Editing a minibinder against the heat-inducible transcription repressor HrcA

Target, HrcA from the Microgenomates group: MTELTPRQIDLLKLIIREYTESADPVGSEILEKKYHLGVSPATIRNDMVSLTKHGYLEKAYFSAGRVPTSKAFRFYIKYLMEEKELSTADEVSSKK

Starting binder: HSPAKKAFEEFIDYELKRIDGLQKEIEKAEKAGSKGVKALRKKLRIRIKKFLKQAKILFKEVKEEEEEEEEEEEEEDN

A model of the two together, with the target as the first chain:
């Protein structure tokens, strides 16, 4: 019984990571450019709308971006605990 | 009945409330054109990073305590 697809879960993790670096609302454009997700910007935007609908994200008033809610952070911590620490793999894909 | 688990959850609840409050402060400062937005964002970044790091540490300690208790029960059955 899950509200989120695996792709939406991965996207939520990236959104939280990006937000942790800047504390700025996260837009689909920066996710597409920085992480090379291999899907269209429209797909990313639709996923972010779905995450918002389920209470994981909130719309920012002065930008098109989204910010994570407490629900998102709580889900993220639970996910990390189930993965038993993603310690050495967290920077694997950032080499170029 | 695990005091470490209860302390962990209280820590999570407290920190997420603080983070939410900082997010709202940043939006209000941006709306007002305040000069302090950059400092608030830095404060939020630091708080989130510390929160996630400490949450992982505390949860790991809770799991280790639970596993140690289970091992002691199995050794008595030896």
């Amino acid at each position: 019984m899950t509200e989120l697809t695996p792709r939406q879960i991965d996207l939520l993790k990236l959104i939280i990571r990006e937000y942790t670096e800047s504390a700025d609302p996260v837009g689909s454009e920066i996710l597409e450019k920085k992480y090379h997700l291999g899907v269209s910007p429209a797909t990313i935007r639709n996923d972010m709308v779905s995450l918002t609908k389920h209470g994981y994200l909130e719309k920012a008033y002065f930008s098109a971006g989204r910010v994570p809610t407490s629900k998102a952070f709580r889900f993220y911590i639970k996910y990390l605990m189930e993965e038993k620490e993603l310690s050495t793999a967290d920077e694997v894909s950032s080499k170029k | 009945h695990s005091p470490a688990k209860k302390a962990f959850e209280e820590f999570i609840d407290y920190e997420l409330k603080r983070i939410d409050g900082l997010q709202k402060e940043i939006e209000k400062a941006e709306k007002a054109g305040s000069k302090g937005v950059k400092a608030l964002r830095k404060k939020l970044r630091i708080r989130i990073k510390k929160f996630l790091k400490q949450a992982k540490i505390l949860f790991k300690e809770v799991k280790e305590e639970e596993e140690e208790e289970e091992e002691e029960e199995e050794e008595e059955d030896n």

All structures and binding changes here are computed predictions, not measurements.

Binder L44 rests on target Y19 and A23, and binder R45 on target E21 and S22. Does L44N/R45F improve or worsen predicted binding? It worsens it greatly. F45 spreads across target T20 to A23, but N44 only grazes target Y19, and binder Q23 and R41 each lose a hydrogen bond. Polar asparagine may be a poor substitute for leucine's packing, though either edit could be responsible.

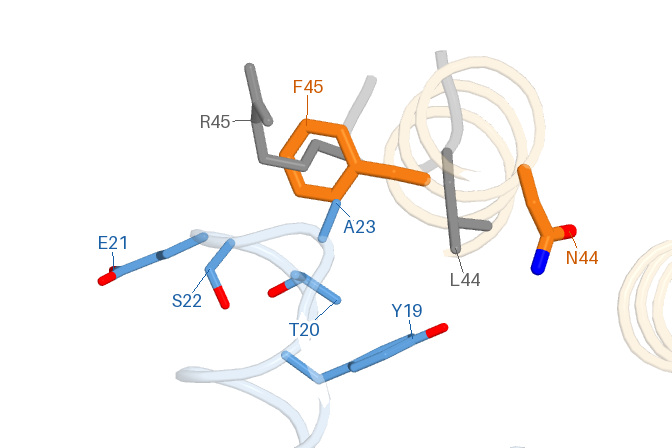
L44N/R45F beside target Y19 to A23, with old side chains gray, new ones orange and target residues blue. These views use one predicted model apiece and draw its polar contacts as dashes; the text follows the consensus of the predictions, so the two can differ.

Binder L52 lies against target Y76 and I77. Would L44N/L52N, replacing both leucines, make the binder better? Probably not; it looks far worse. No reliable pose emerges, so contacts cannot be read. Losing two hydrophobic side chains plausibly undermines the interface.

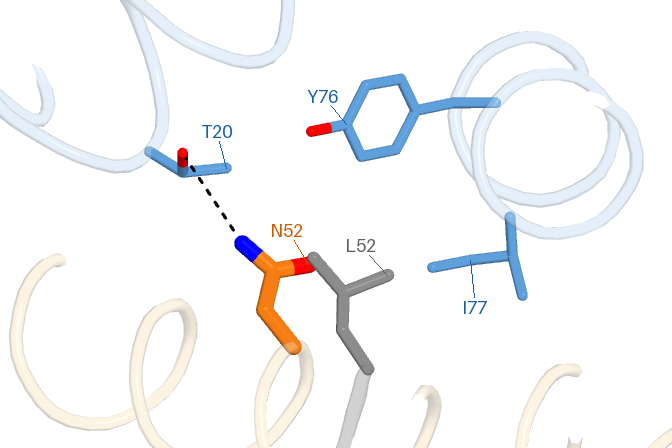
L52N near target T20, Y76 and I77.

Binder E30 brushes target F62, while binder R41 forms a salt bridge with target D24 and a hydrogen bond to the A23 backbone. Is predicted binding preserved, improved or reduced following E30R/R41F? Reduced. R30 makes only glancing contacts, and F41 leans on target A23 and P25. A phenyl ring cannot replace arginine's polar bonds, which may explain the decline.

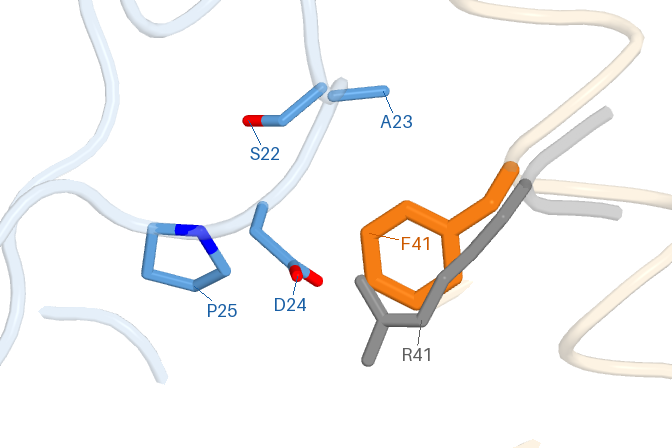
R41F near target A23, D24 and P25.

R41L/F59Y changes that same arginine and binder F59, which touches target M81. Is it likely to improve, impair or maintain binding? It likely impairs it. Y59 adds a hydrogen bond to target E82, but L41 keeps only its packing against target A23. Losing the pairing with target D24 is again a plausible cost.

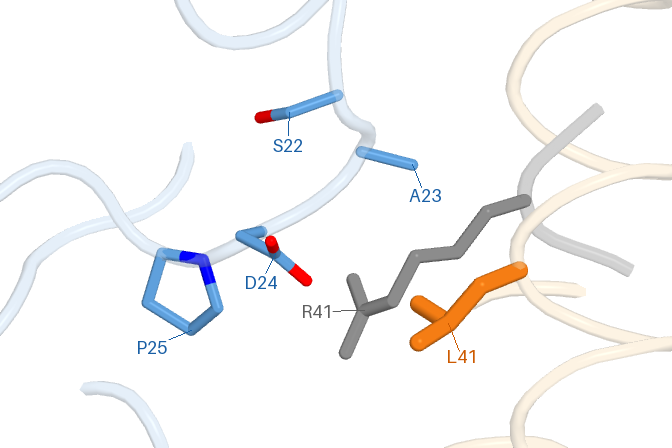
R41L near target A23, D24 and P25.

Binder E27 contacts target Y61, and binder L52 contacts target Y76 and I77. Does E27R/L52F sacrifice binding strength? No, predicted strength is about the same. R27 pairs with target E58 and F52 reaches further, to target I16 and F73, while binder L16 loses target S70. The added contacts bring no clear benefit, and the parent sequence remains the starting one.

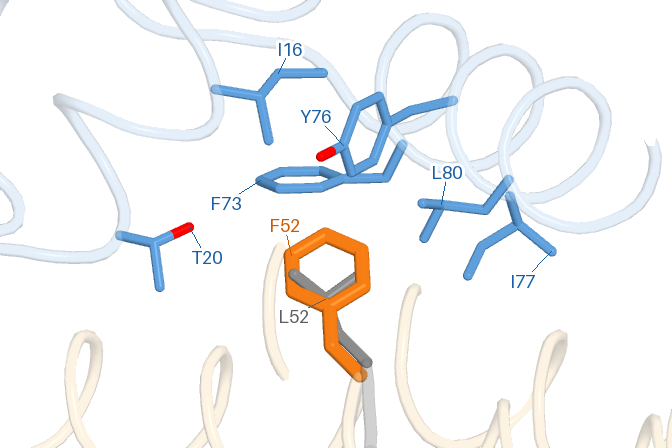
L52F among target I16, F73, Y76 and I77.

Binder Q23 hydrogen-bonds to target Y19 and the P68 backbone, and binder F51 sits on target I77. Would swapping the parent sequence for Q23R/F51M improve our hit? No, it is predicted to be a lateral change. R23 forms a salt bridge with target E58 and touches V67, while M51 meets target F73. The new contacts may simply offset the old.

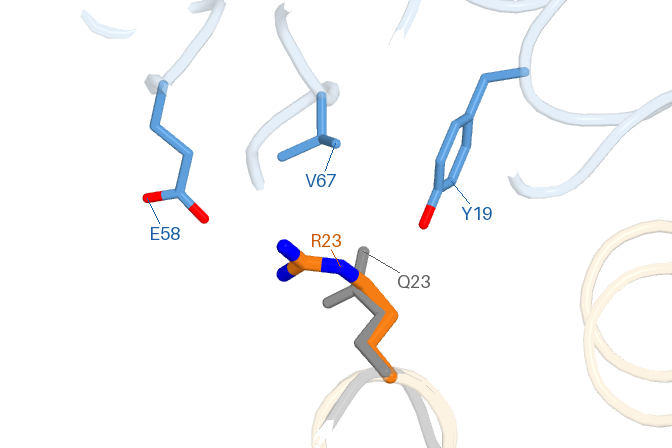
Q23R near target Y19, E58 and V67, with the old binder laid onto the new pose.

Binder R45 lies along target E21 and S22, and binder A55 against target I77. Does R45K/A55G improve or worsen modelled binding? Neither; it looks neutral, although the pose shifts. K45 retains arginine's partners and adds target A23, while G55 scarcely reaches I77. Lysine, also long and positive, probably stands in for arginine.

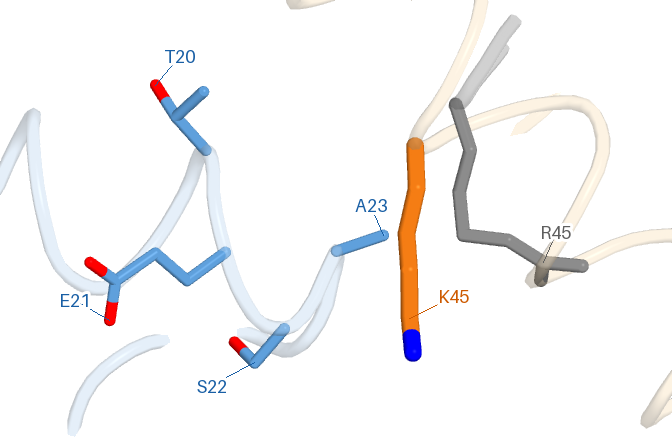
R45K beside target E21, S22 and A23.

Binder F59 touches target M81, while binder K63 has no steady partner. Would F59I/K63L make the binder better? Probably, yes. I59 nestles against target L80 and M81, and L63 against target K84 and E85. Branched hydrophobic side chains may suit this stretch of helix, since even charged residues offer carbon stems to pack against. Both edits enter the parent sequence, with their separate contributions unknown.

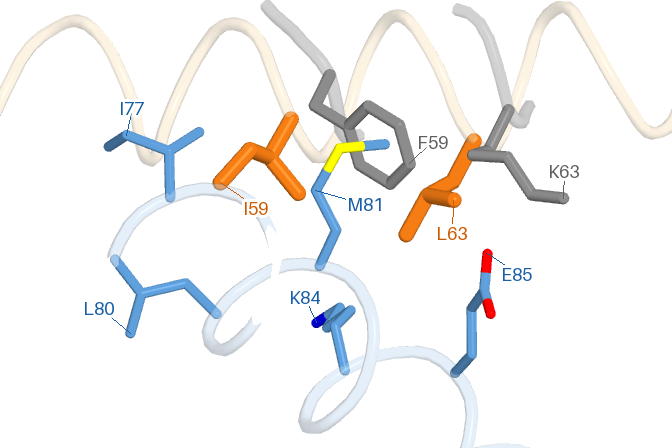
F59I/K63L along target L80, M81, K84 and E85.

Binder F51 now contacts target F73 and I77, and binder L52 contacts target T20 and Y76. Is predicted binding preserved, improved or reduced following F51M/L52A? Reduced. M51 keeps only I77, and A52 just skims target L80. The smaller pair probably leaves this hydrophobic patch underfilled.

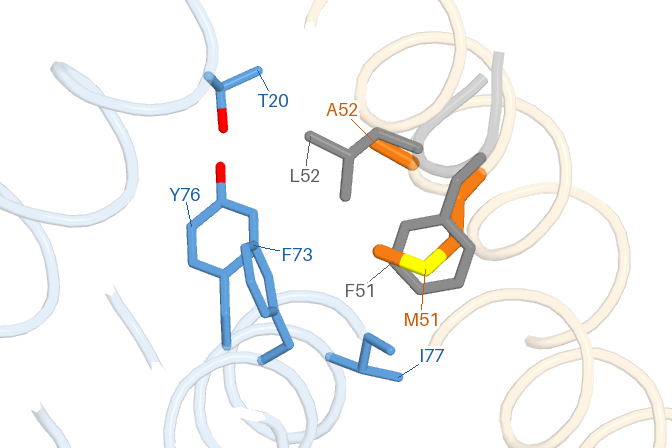
F51M/L52A near target T20, F73, Y76 and I77.

Binder L16 fits against target S70, F73 and R74, and binder R41 pairs with target D24. Is L16N/R41Q likely to improve, impair or maintain binding? It likely impairs it severely. N16 hydrogen-bonds to the S70 backbone but loses F73 and R74, and Q41 trades the salt bridge for a hydrogen bond to D24. These bonds apparently cannot repay the lost packing and charge attraction.

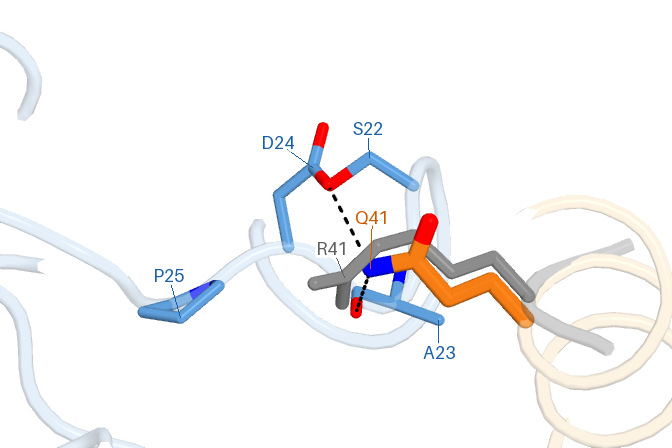
R41Q near target A23 and D24.

Binder K5 has no lasting contact, while binder L63 rests on target K84 and E85. Does K5R/L63K sacrifice binding strength? No, modelled strength is roughly preserved. R5 grazes target M81, and K63 lies against target M81 and K84, hydrogen-bonding to the M81 backbone. That bond may compensate for leucine's packing. Neither edit is kept.

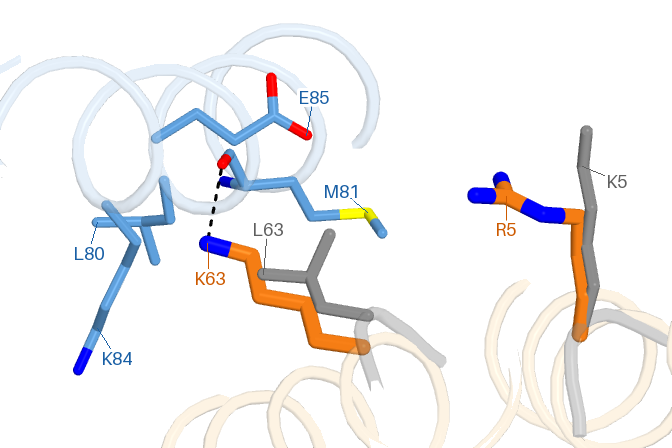
K5R/L63K near target M81, K84 and E85.

Neither K5 nor K60 of the binder steadily touches the target. Would swapping the parent sequence for K5R/K60P improve our hit? Yes, an improvement is predicted. R5 brushes target M81, P60 meets target K84, and binder E66 no longer sits close to the like-charged target E85. Proline tends to bend or break helices, so a local adjustment might ease that repulsion, but neither edit is tested alone. Both join the parent sequence.

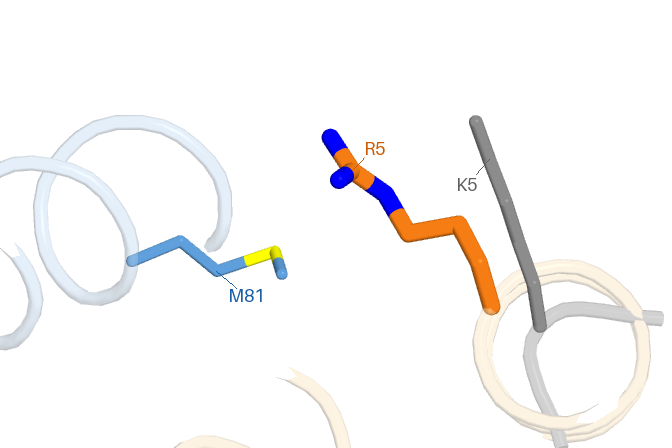
K5R near target M81.

Binder D20 lightly touches target S70, and binder E74 has no regular partner. Does D20E/E74G improve or worsen predicted binding? Neither; it looks neutral. E20 still only skims S70 and G74 makes no steady contact, so both positions seem peripheral.

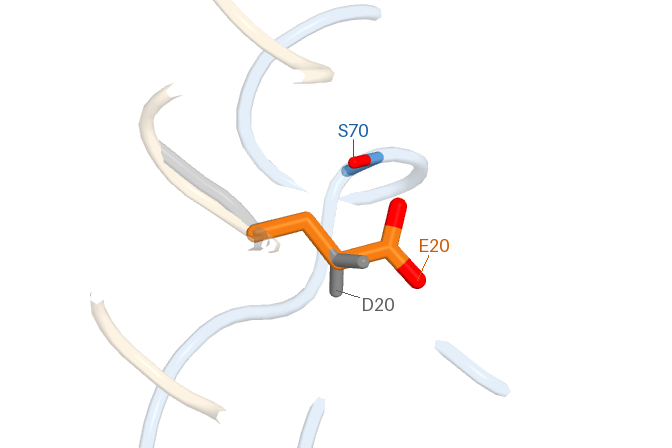
D20E near target S70.

Binder K56 leans on target L80, and binder L63 on target K84 and E85. Would K56W/L63W make the binder better? Probably not; it looks much worse. W56 adds contacts with target E83 and K84, but W63 moves to target M81, which binder F8 loses. Two bulky rings may disturb the fit along this helix.

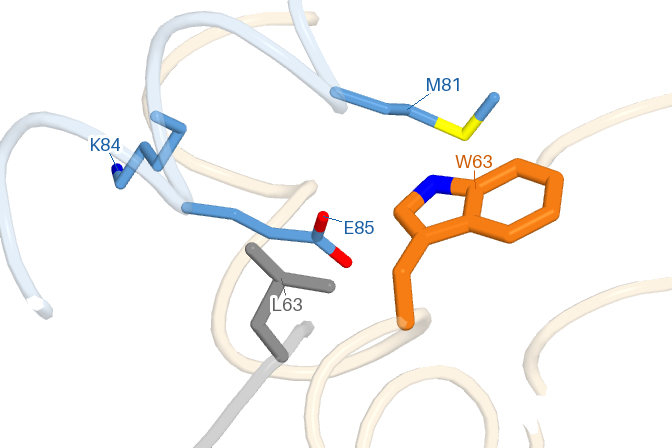
L63W near target M81, K84 and E85.

D20E/E75G alters the binder aspartate beside target S70 and a glutamate with no stable contact. Is predicted binding preserved, improved or reduced? Preserved. This candidate's contacts are unchanged, probably because position 20 keeps its charge and position 75 lies outside the interface.

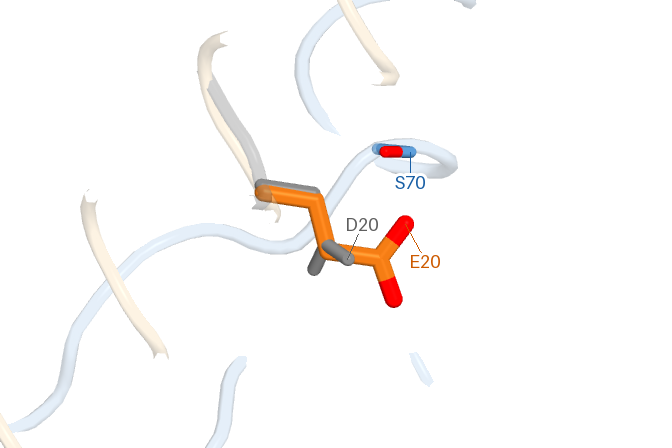
D20E beside target S70.

Binder R5 and E27 only brush target M81 and Y61, respectively. Does R5L/E27R sacrifice binding strength? No, strength is expected to hold. L5 has no steady partner, and R27 hydrogen-bonds to the backbone of target K59. These exchanges may be minor or may cancel out.

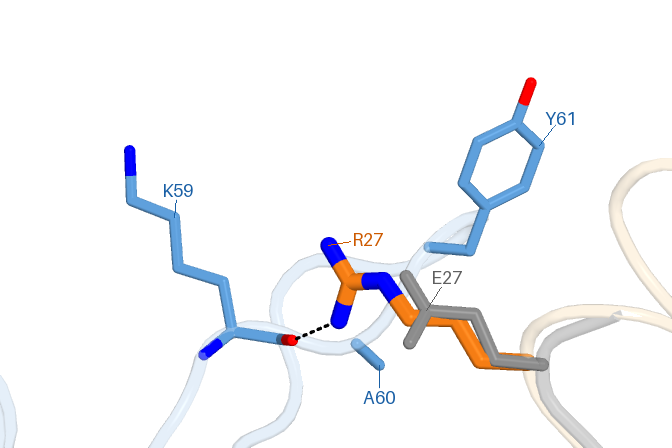
E27R near target K59, A60 and Y61.

Binder D13 forms a salt bridge with target R74, and binder A55 now just reaches target I77. Would swapping the parent sequence for D13E/A55S improve our hit? No, the prediction is a lateral change. E13 keeps the bridge and S55 the faint contact, suggesting that either acidic side chain serves at position 13.

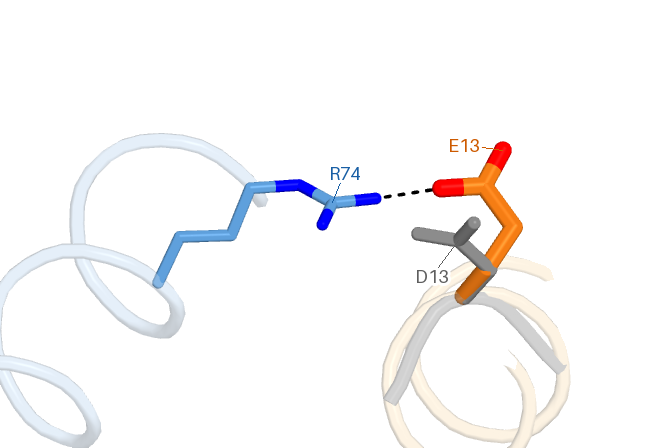
D13E beside target R74.

Binder K56 lies against target L80, and binder L63 against target K84 and E85. Is K56A/L63F expected to improve, impair or maintain binding? It likely impairs it greatly. A56 has no steady partner, while F63 keeps K84 and E85 and adds target M81. Alanine may be too short to reach L80, or an aromatic ring may fit poorly at position 63; the contacts do not settle which.

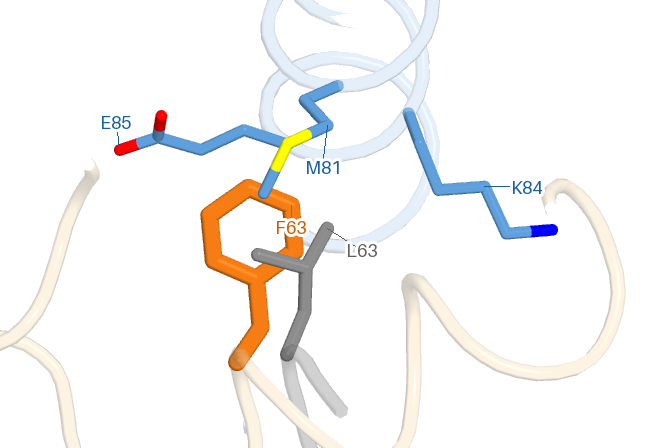
L63F near target M81, K84 and E85.

Binder K49 rests on target T20 and E21, and binder L52 on target T20 and Y76. Does K49L/L52F improve or worsen modelled binding? Neither; it looks neutral. L49 keeps T20, and F52 touches target I16, F73, Y76 and I77, while binder F51 loses F73. The larger ring seems to redistribute packing, and the candidate is not kept.

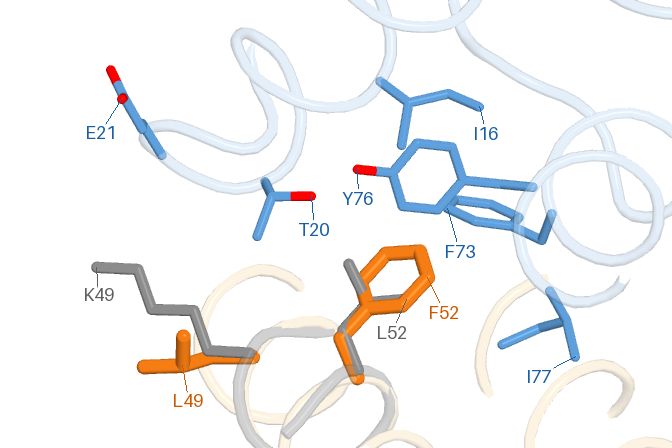
K49L/L52F near target I16, T20, E21, F73, Y76 and I77.

The best design by these predictions carries K5R/F59I/K60P/K63L: HSPARKAFEEFIDYELKRIDGLQKEIEKAEKAGSKGVKALRKKLRIRIKKFLKQAKILIPEVLEEEEEEEEEEEEEDN

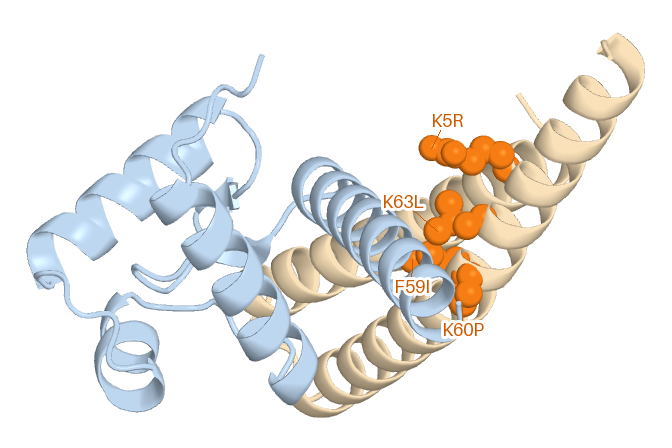
The whole final complex, with the target pale blue, the binder pale orange and the side chains that differ from the start as orange spheres.

The predictions favor a binder with substantial hydrophobic side chains at positions 16, 44, 48, 51 and 52, covering the surface around target Y19, A23, F73, Y76 and I77. Around that core, they favor arginine at binder position 41 to pair with target D24, and accept either aspartate or glutamate at 13, opposite target R74. Along target L80 to E85, the preferred combination is binder K56, I59, P60 and L63, although lysine at 63 also appears tolerated.

They disfavor candidates with asparagine at binder positions 16, 44 or 52, alanine at 52, an uncharged residue at 41, or an aromatic ring at 63 together with the loss of K56. Because the edits come in pairs, each preference at a single position is an inference.